Target, a lysozyme inhibitor LprI family protein from Enterobacteriaceae: LFRSIESTITLRKAEENIRLRINKWSEVKNAALDDAIPIALYRLDKSNQEFIRYRLAQCSFAESWGNGVGSFTRIYFCMAELNKQRAEQLMHADIPNYTEDTK

Starting design, an 87-residue minibinder: MEELIKKYAKKFGIDPEQLKKEFEFIIDEVKKLEESDSEEAKEAITDFSLLLKIGDAEEAAKLLSKHGVKVSASALRAFHAFVFGDD

Folding the sequences together gives this model.
């Protein structure tokens, strides 16, 4: 359970990091980027919602993979693994840094 | 983390400072129980993990109280939302 709590904190930090990187687009005076920010944030929120649904479904299924007793603790191990993977995905996402204008 | 504490405190009607303290109490107790070698601690962490999974905040609070940790059922509802992503 504790490992699952730690991974949740890591994921929440990664979510905040990618939000900050998208919001930095507002530092560039470009009307198209100003319009793009709310779209990207909306798509991020939808992606996060679907991850949570996937995580529940996958980790519920992983409980059935158990060696022996149907231990619900496998759900927390599964969540810890998926949270770490999602956090890495978000931290390493190739989000444009338009302060350098890298189209 | 502080922003999530404020959000859950508003949602569940808890003072933000108190919710932060209660989260710390929960996390510290989980850590202690998982590090303990006693069979009582192993049973306690197993029971707490199940109660948190099913969202039974009242029984989770009673369990922690038996182990000397006083947290509200409301804080445990918030903690469930934090772990399972119900925001």

The site is mostly helical. It combines the target's N-terminal stretch, including Leu1, Phe2, Ile5, Thr8 and Arg12, with a hydrophobic patch formed by its Phe72, Tyr76 and Met79. The binder meets this surface with helices 1, 2, 3 and 5.

All structures and binding outcomes here are computed predictions, not measurements. Each step modifies the parent sequence, meaning the best design so far, and every change is to the binder.

## Step 1: Glu3 and Leu50

Glutamate 3 to glutamine with leucine 50 to valine roughly matches the parent sequence in predicted binding. On helix 1, Glu3 only grazes target Glu16, and glutamine finds no lasting partner. On helix 3, the smaller valine still rests against target Phe72, as leucine does. Neither change is kept.

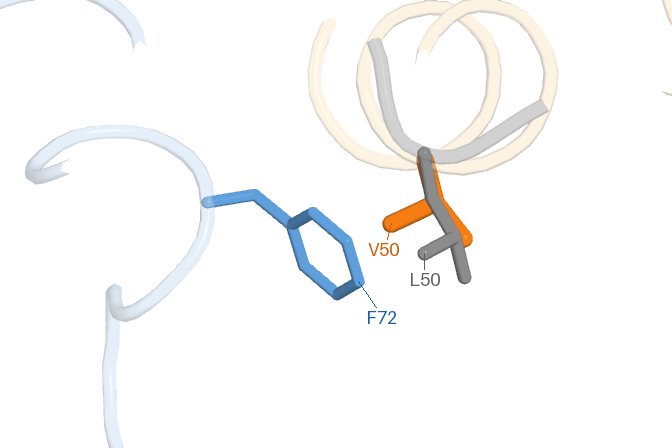
Leucine 50 to valine beside target Phe72, with the old side chain gray, the new one orange and the target blue. The close-ups each come from a single predicted structure, whose polar contacts are dashed; a bond that most other predictions lack is treated as absent in the text.

## Step 2: Leu50

Versus the parent sequence, leucine 50 to lysine is predicted to bind about equally well. Lysine preserves the contact with target Phe72, probably because its methylene chain can lie against the ring much as leucine does. The parent sequence stays.

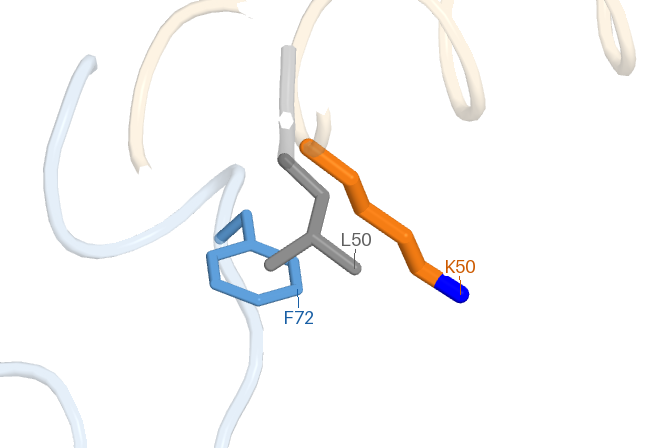
Leucine 50 to lysine beside target Phe72.

## Step 3: Glu3 and Lys53

Glutamate 3 to arginine with lysine 53 to serine is modelled as affinity-neutral. Arg3 gains a salt bridge to target Glu16 but sits near the like charge of target Arg19. On helix 3, Ser53 gives up lysine's salt bridge to target Glu63 and contact with target Ile75, while touching target Tyr76 and keeping the backbone hydrogen bond to it. These effects may be small or may cancel, and neither change is kept.

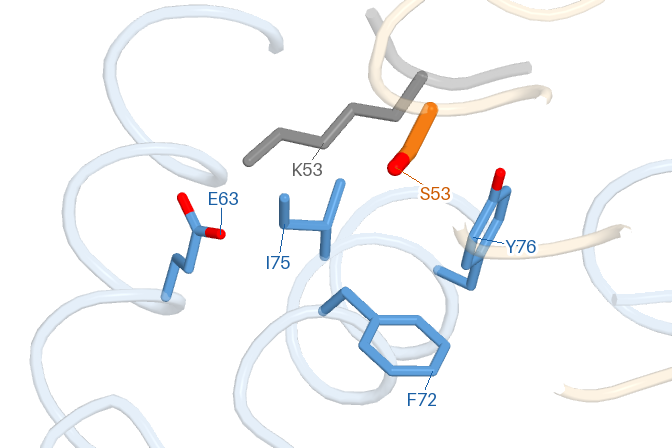
Lysine 53 to serine among target Glu63, Phe72, Ile75 and Tyr76.

## Step 4: Lys53 and Phe84

With lysine 53 to valine and phenylalanine 84 to tyrosine, predicted binding weakens sharply. In the parent sequence, Phe84 on helix 5 lies against target Tyr76 and Met79 and makes a backbone hydrogen bond to target Arg55. The variant has no reliable placement, so the cause is uncertain. The added hydroxyl may fit this patch poorly, or beta-branched valine may strain helix 3. Both are dropped.

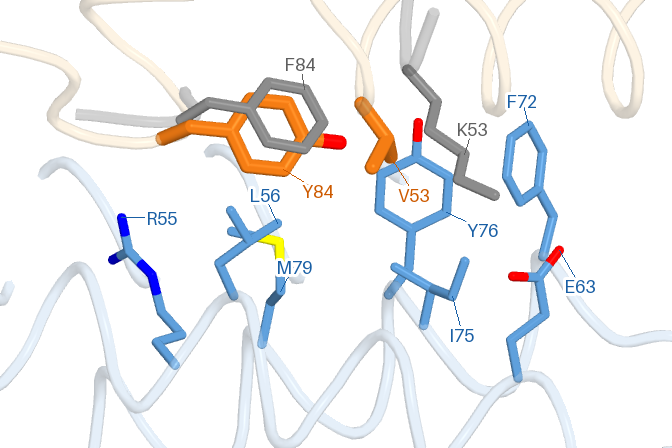
Phenylalanine 84 to tyrosine and lysine 53 to valine, with target Arg55, Glu63, Tyr76 and Met79.

## Step 5: Phe82

Phenylalanine 82 to lysine falls far below the parent sequence in predicted binding. Phe82, on helix 5, covers target Thr8, whereas the lysine variant cannot be positioned with confidence. A flexible, charged side chain probably cannot replace the ring's broad nonpolar face. Phe82 stays.

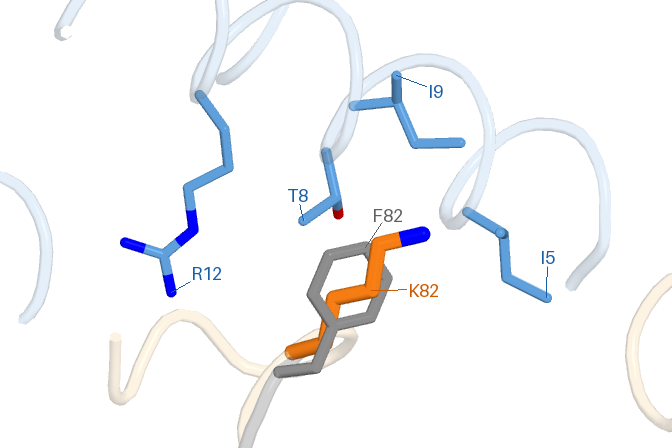
Phenylalanine 82 to lysine, overlaid on the parent pose, near target Ile5, Thr8, Ile9 and Arg12.

## Step 6: Leu4 and Phe79

Versus the parent sequence, leucine 4 to lysine with phenylalanine 79 to methionine is predicted to bind far worse. Leu4 on helix 1 ordinarily leans on target Arg12, and Phe79 on helix 5 on target Ile5. No dependable complex emerges for the variant. Repulsion between the new lysine and that arginine is plausible, as is lost aromatic packing. The pair is discarded.

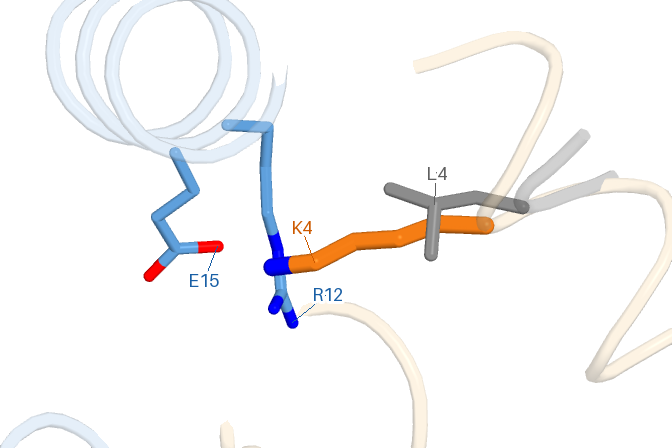
Leucine 4 to lysine, overlaid on the parent pose, near target Arg12 and Glu15.

## Step 7: Lys53

Lysine 53 to glycine is an affinity-neutral change in the prediction. Contacts with target Glu63 and Ile75 disappear, but the backbone hydrogen bond to target Tyr76 survives, and binder Ile54 now reaches target Phe72. As in step 3, the lysine side chain seems dispensable. The parent sequence is unchanged.

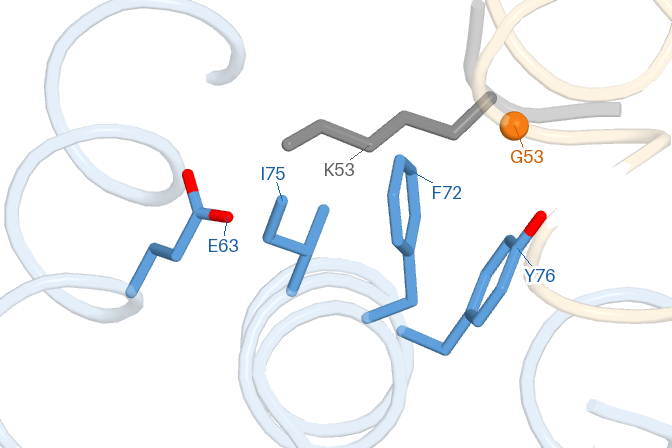
Lysine 53 to glycine among target Glu63, Phe72, Ile75 and Tyr76.

## Step 8: Val83

With valine 83 to methionine, predicted binding improves. Valine, on helix 5, only brushes the surrounding target surface, while methionine settles against target Ser4, Ile5, Thr8 and Tyr76. Its longer, flexible nonpolar chain appears to fill space that valine leaves open. Elsewhere, binder Phe82 gains packing against target Arg12, and binder Lys53 loses its salt bridge to target Glu63. Met83 is carried forward.

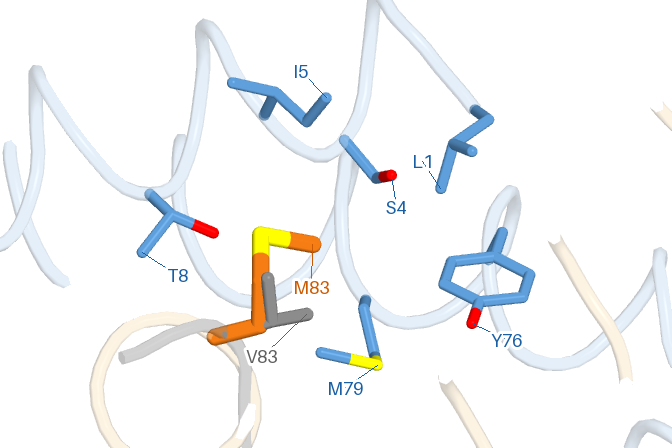
Valine 83 to methionine among target Ser4, Ile5, Thr8 and Tyr76.

## Step 9: Ser49 and Asp87

Serine 49 to isoleucine with aspartate 87 to glutamate underperforms the parent sequence by a wide predicted margin. Ser49 on helix 3 sits against target Phe72 and Tyr76, and the terminal Asp87 forms a salt bridge with target Arg12. The variant's binding mode is unresolved. A branched side chain could crowd position 49, or the longer acid could misalign the bridge. Neither is kept.

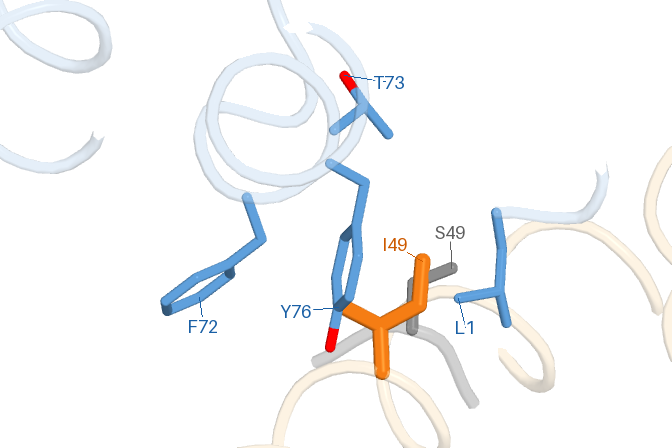
Serine 49 to isoleucine among target Leu1, Phe72, Thr73 and Tyr76.

## Step 10: Phe82

Versus the parent sequence, phenylalanine 82 to glutamate is expected to bind far worse. Phe82 by now contacts target Thr8, Ile9 and Arg12, and the variant finds no convincing fit, although an acid could in principle pair with that arginine. Both charges fare badly here, suggesting that the position needs nonpolar bulk. Phe82 stays.

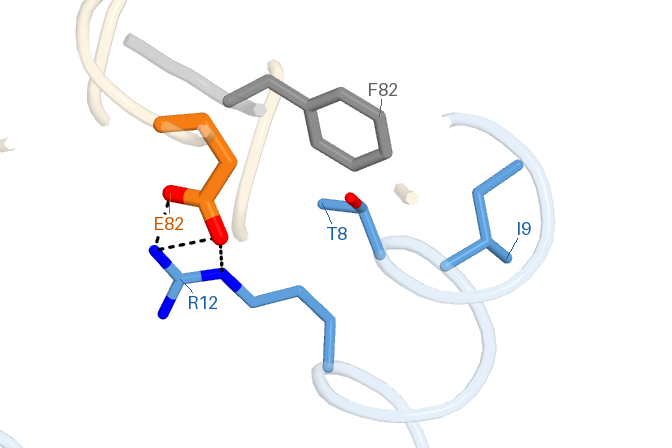
Phenylalanine 82 to glutamate beside target Thr8, Ile9 and Arg12.

## Step 11: Ser49 and Lys53

Serine 49 to glutamate with lysine 53 to glycine is modelled as affinity-enhancing. Glu49 leaves target Phe72 but keeps serine's contacts with target Tyr76. It also reaches target Leu1 and Thr73, hydrogen bonding to the backbone of the first and to the second. Gly53 retains only its backbone bond to target Tyr76, while binder Leu52 and Ile54 gain contacts with target Leu1 and Phe72, respectively.

Glycine alone is neutral in step 7, so the new hydrogen bonds are a plausible explanation, but Glu49 is not tested alone and may depend on its partner. Both are carried forward.

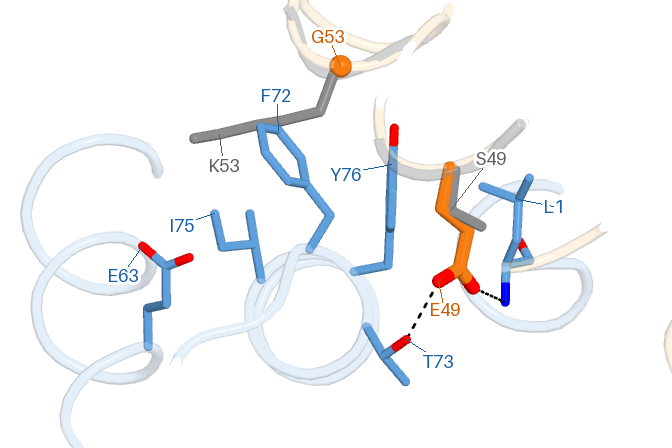
Serine 49 to glutamate and lysine 53 to glycine, with target Leu1, Phe72, Thr73 and Tyr76.

## Step 12: Glu3 and Met83

With glutamate 3 to leucine and methionine 83 to serine, predicted binding weakens greatly. The variant yields no trustworthy arrangement to inspect. Glu3 hardly meets the target, whereas Met83 spans target Ser4, Ile5, Thr8 and Tyr76. A short, polar serine would probably leave that space unfilled, though the two effects are not separated. Both changes are dropped.

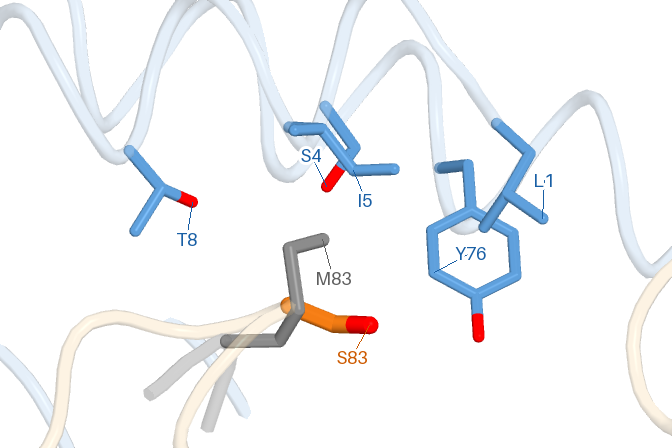
Methionine 83 to serine among target Ser4, Ile5, Thr8 and Tyr76.

## Step 13: Phe48 and Phe79

Phenylalanine 48 to glutamine with phenylalanine 79 to isoleucine stands far behind the parent sequence in predicted binding. Phe48 on helix 3 ordinarily covers target Leu1, and Phe79 covers target Ile5. Without these rings the binder's placement is uncertain. Lost hydrophobic packing at either position could be responsible, and both phenylalanines stay.

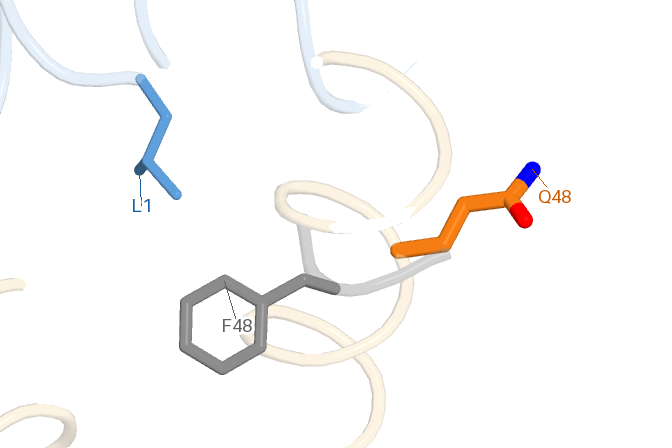
Phenylalanine 48 to glutamine, overlaid on the parent pose, beside target Leu1.

## Step 14: Tyr8 and Leu50

Versus the parent sequence, tyrosine 8 to leucine with leucine 50 to lysine is predicted to bind better. On helix 1, Leu8 loses tyrosine's hydrogen bond to target Arg12 and makes no persistent contact of its own. Lys50 keeps the contact with target Phe72, as in the neutral step 2. The contacts do not explain the gain. Both changes are carried forward.

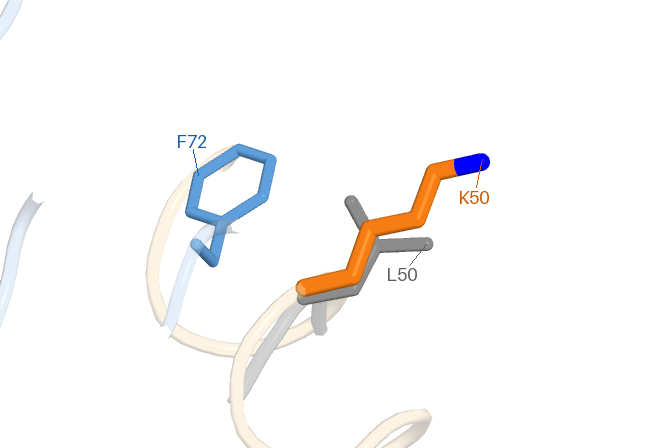
Leucine 50 to lysine next to target Phe72.

## Step 15: Glu34 and Ile54

Glutamate 34 to phenylalanine with isoleucine 54 to tyrosine is modelled as strongly affinity-reducing. Glu34 on helix 2 hydrogen bonds to the backbone of target Leu1 and Phe2; phenylalanine cannot, and it loses touch with the target. Binder Val30 and Leu52 also lose contacts near the target's N-terminus, while Tyr54 still meets target Phe72. This suggests a loosened hold on the N-terminus, though neither change is isolated. Neither is kept.

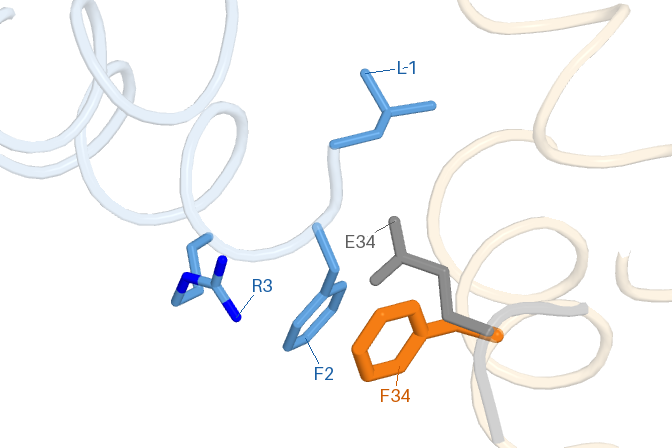
Glutamate 34 to phenylalanine beside target Leu1, Phe2 and Arg3.

## Step 16: Glu49 and Met83

With glutamate 49 to serine and methionine 83 to aspartate, predicted binding weakens steeply. Ser49 holds target Tyr76 but no longer reaches target Leu1 or Thr73. Asp83 trades methionine's packing for a hydrogen bond to target Thr8, probably poor compensation for placing a charge among largely nonpolar neighbors. Binder Val30, Leu52 and Ala81 also lose contacts. Either change may contribute, and both are dropped.

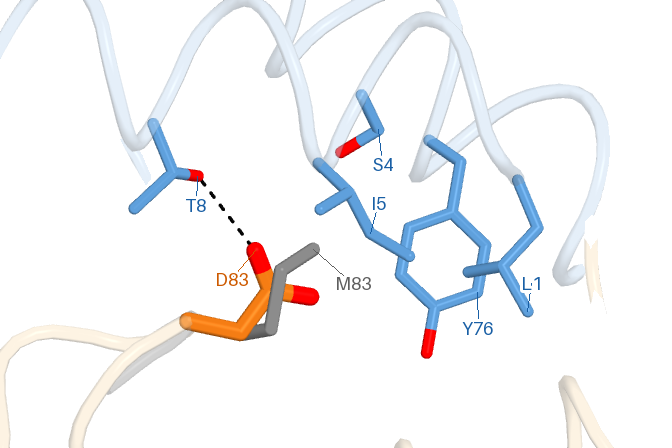
Methionine 83 to aspartate among target Ser4, Ile5, Thr8 and Tyr76.

## The resulting design

The best design comes from step 14 and is predicted to bind far better than the start. It carries tyrosine 8 to leucine, serine 49 to glutamate, leucine 50 to lysine, lysine 53 to glycine and valine 83 to methionine.

Final sequence: MEELIKKLAKKFGIDPEQLKKEFEFIIDEVKKLEESDSEEAKEAITDFEKLLGIGDAEEAAKLLSKHGVKVSASALRAFHAFMFGDD

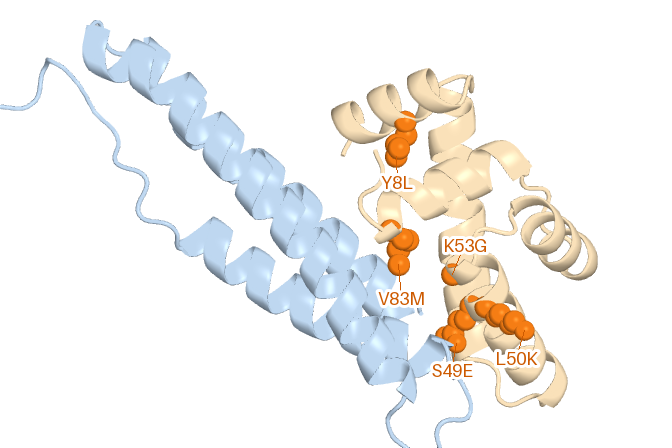
The final complex, with the target pale blue, the binder pale orange and side chains that differ from the start as orange spheres.

## What the predictions favor

The predictions favor large nonpolar side chains on binder helix 5: Phe79 against target Ile5, Phe82 across target Thr8, Ile9 and Arg12, Met83 reaching both target Ile5 and Tyr76, and Phe84 against target Tyr76 and Met79. Single changes support this at positions 82 and 83; the rest relies on paired changes.

Around target Leu1 and Phe2, they favor hydrogen bond acceptors long enough to reach the backbone, as binder Glu34 and Glu49 are, flanked by hydrophobic Ile27, Val30, Phe48 and Leu52. Binder position 50 accepts leucine, valine or lysine, and position 53 needs no side chain to bond with target Tyr76.

On the binder, the predictions argue against a charge at position 82 and, less directly, against short polar residues at 83, removing the rings at 48 and 79, and placing bulky hydrophobic residues at 34 or 49.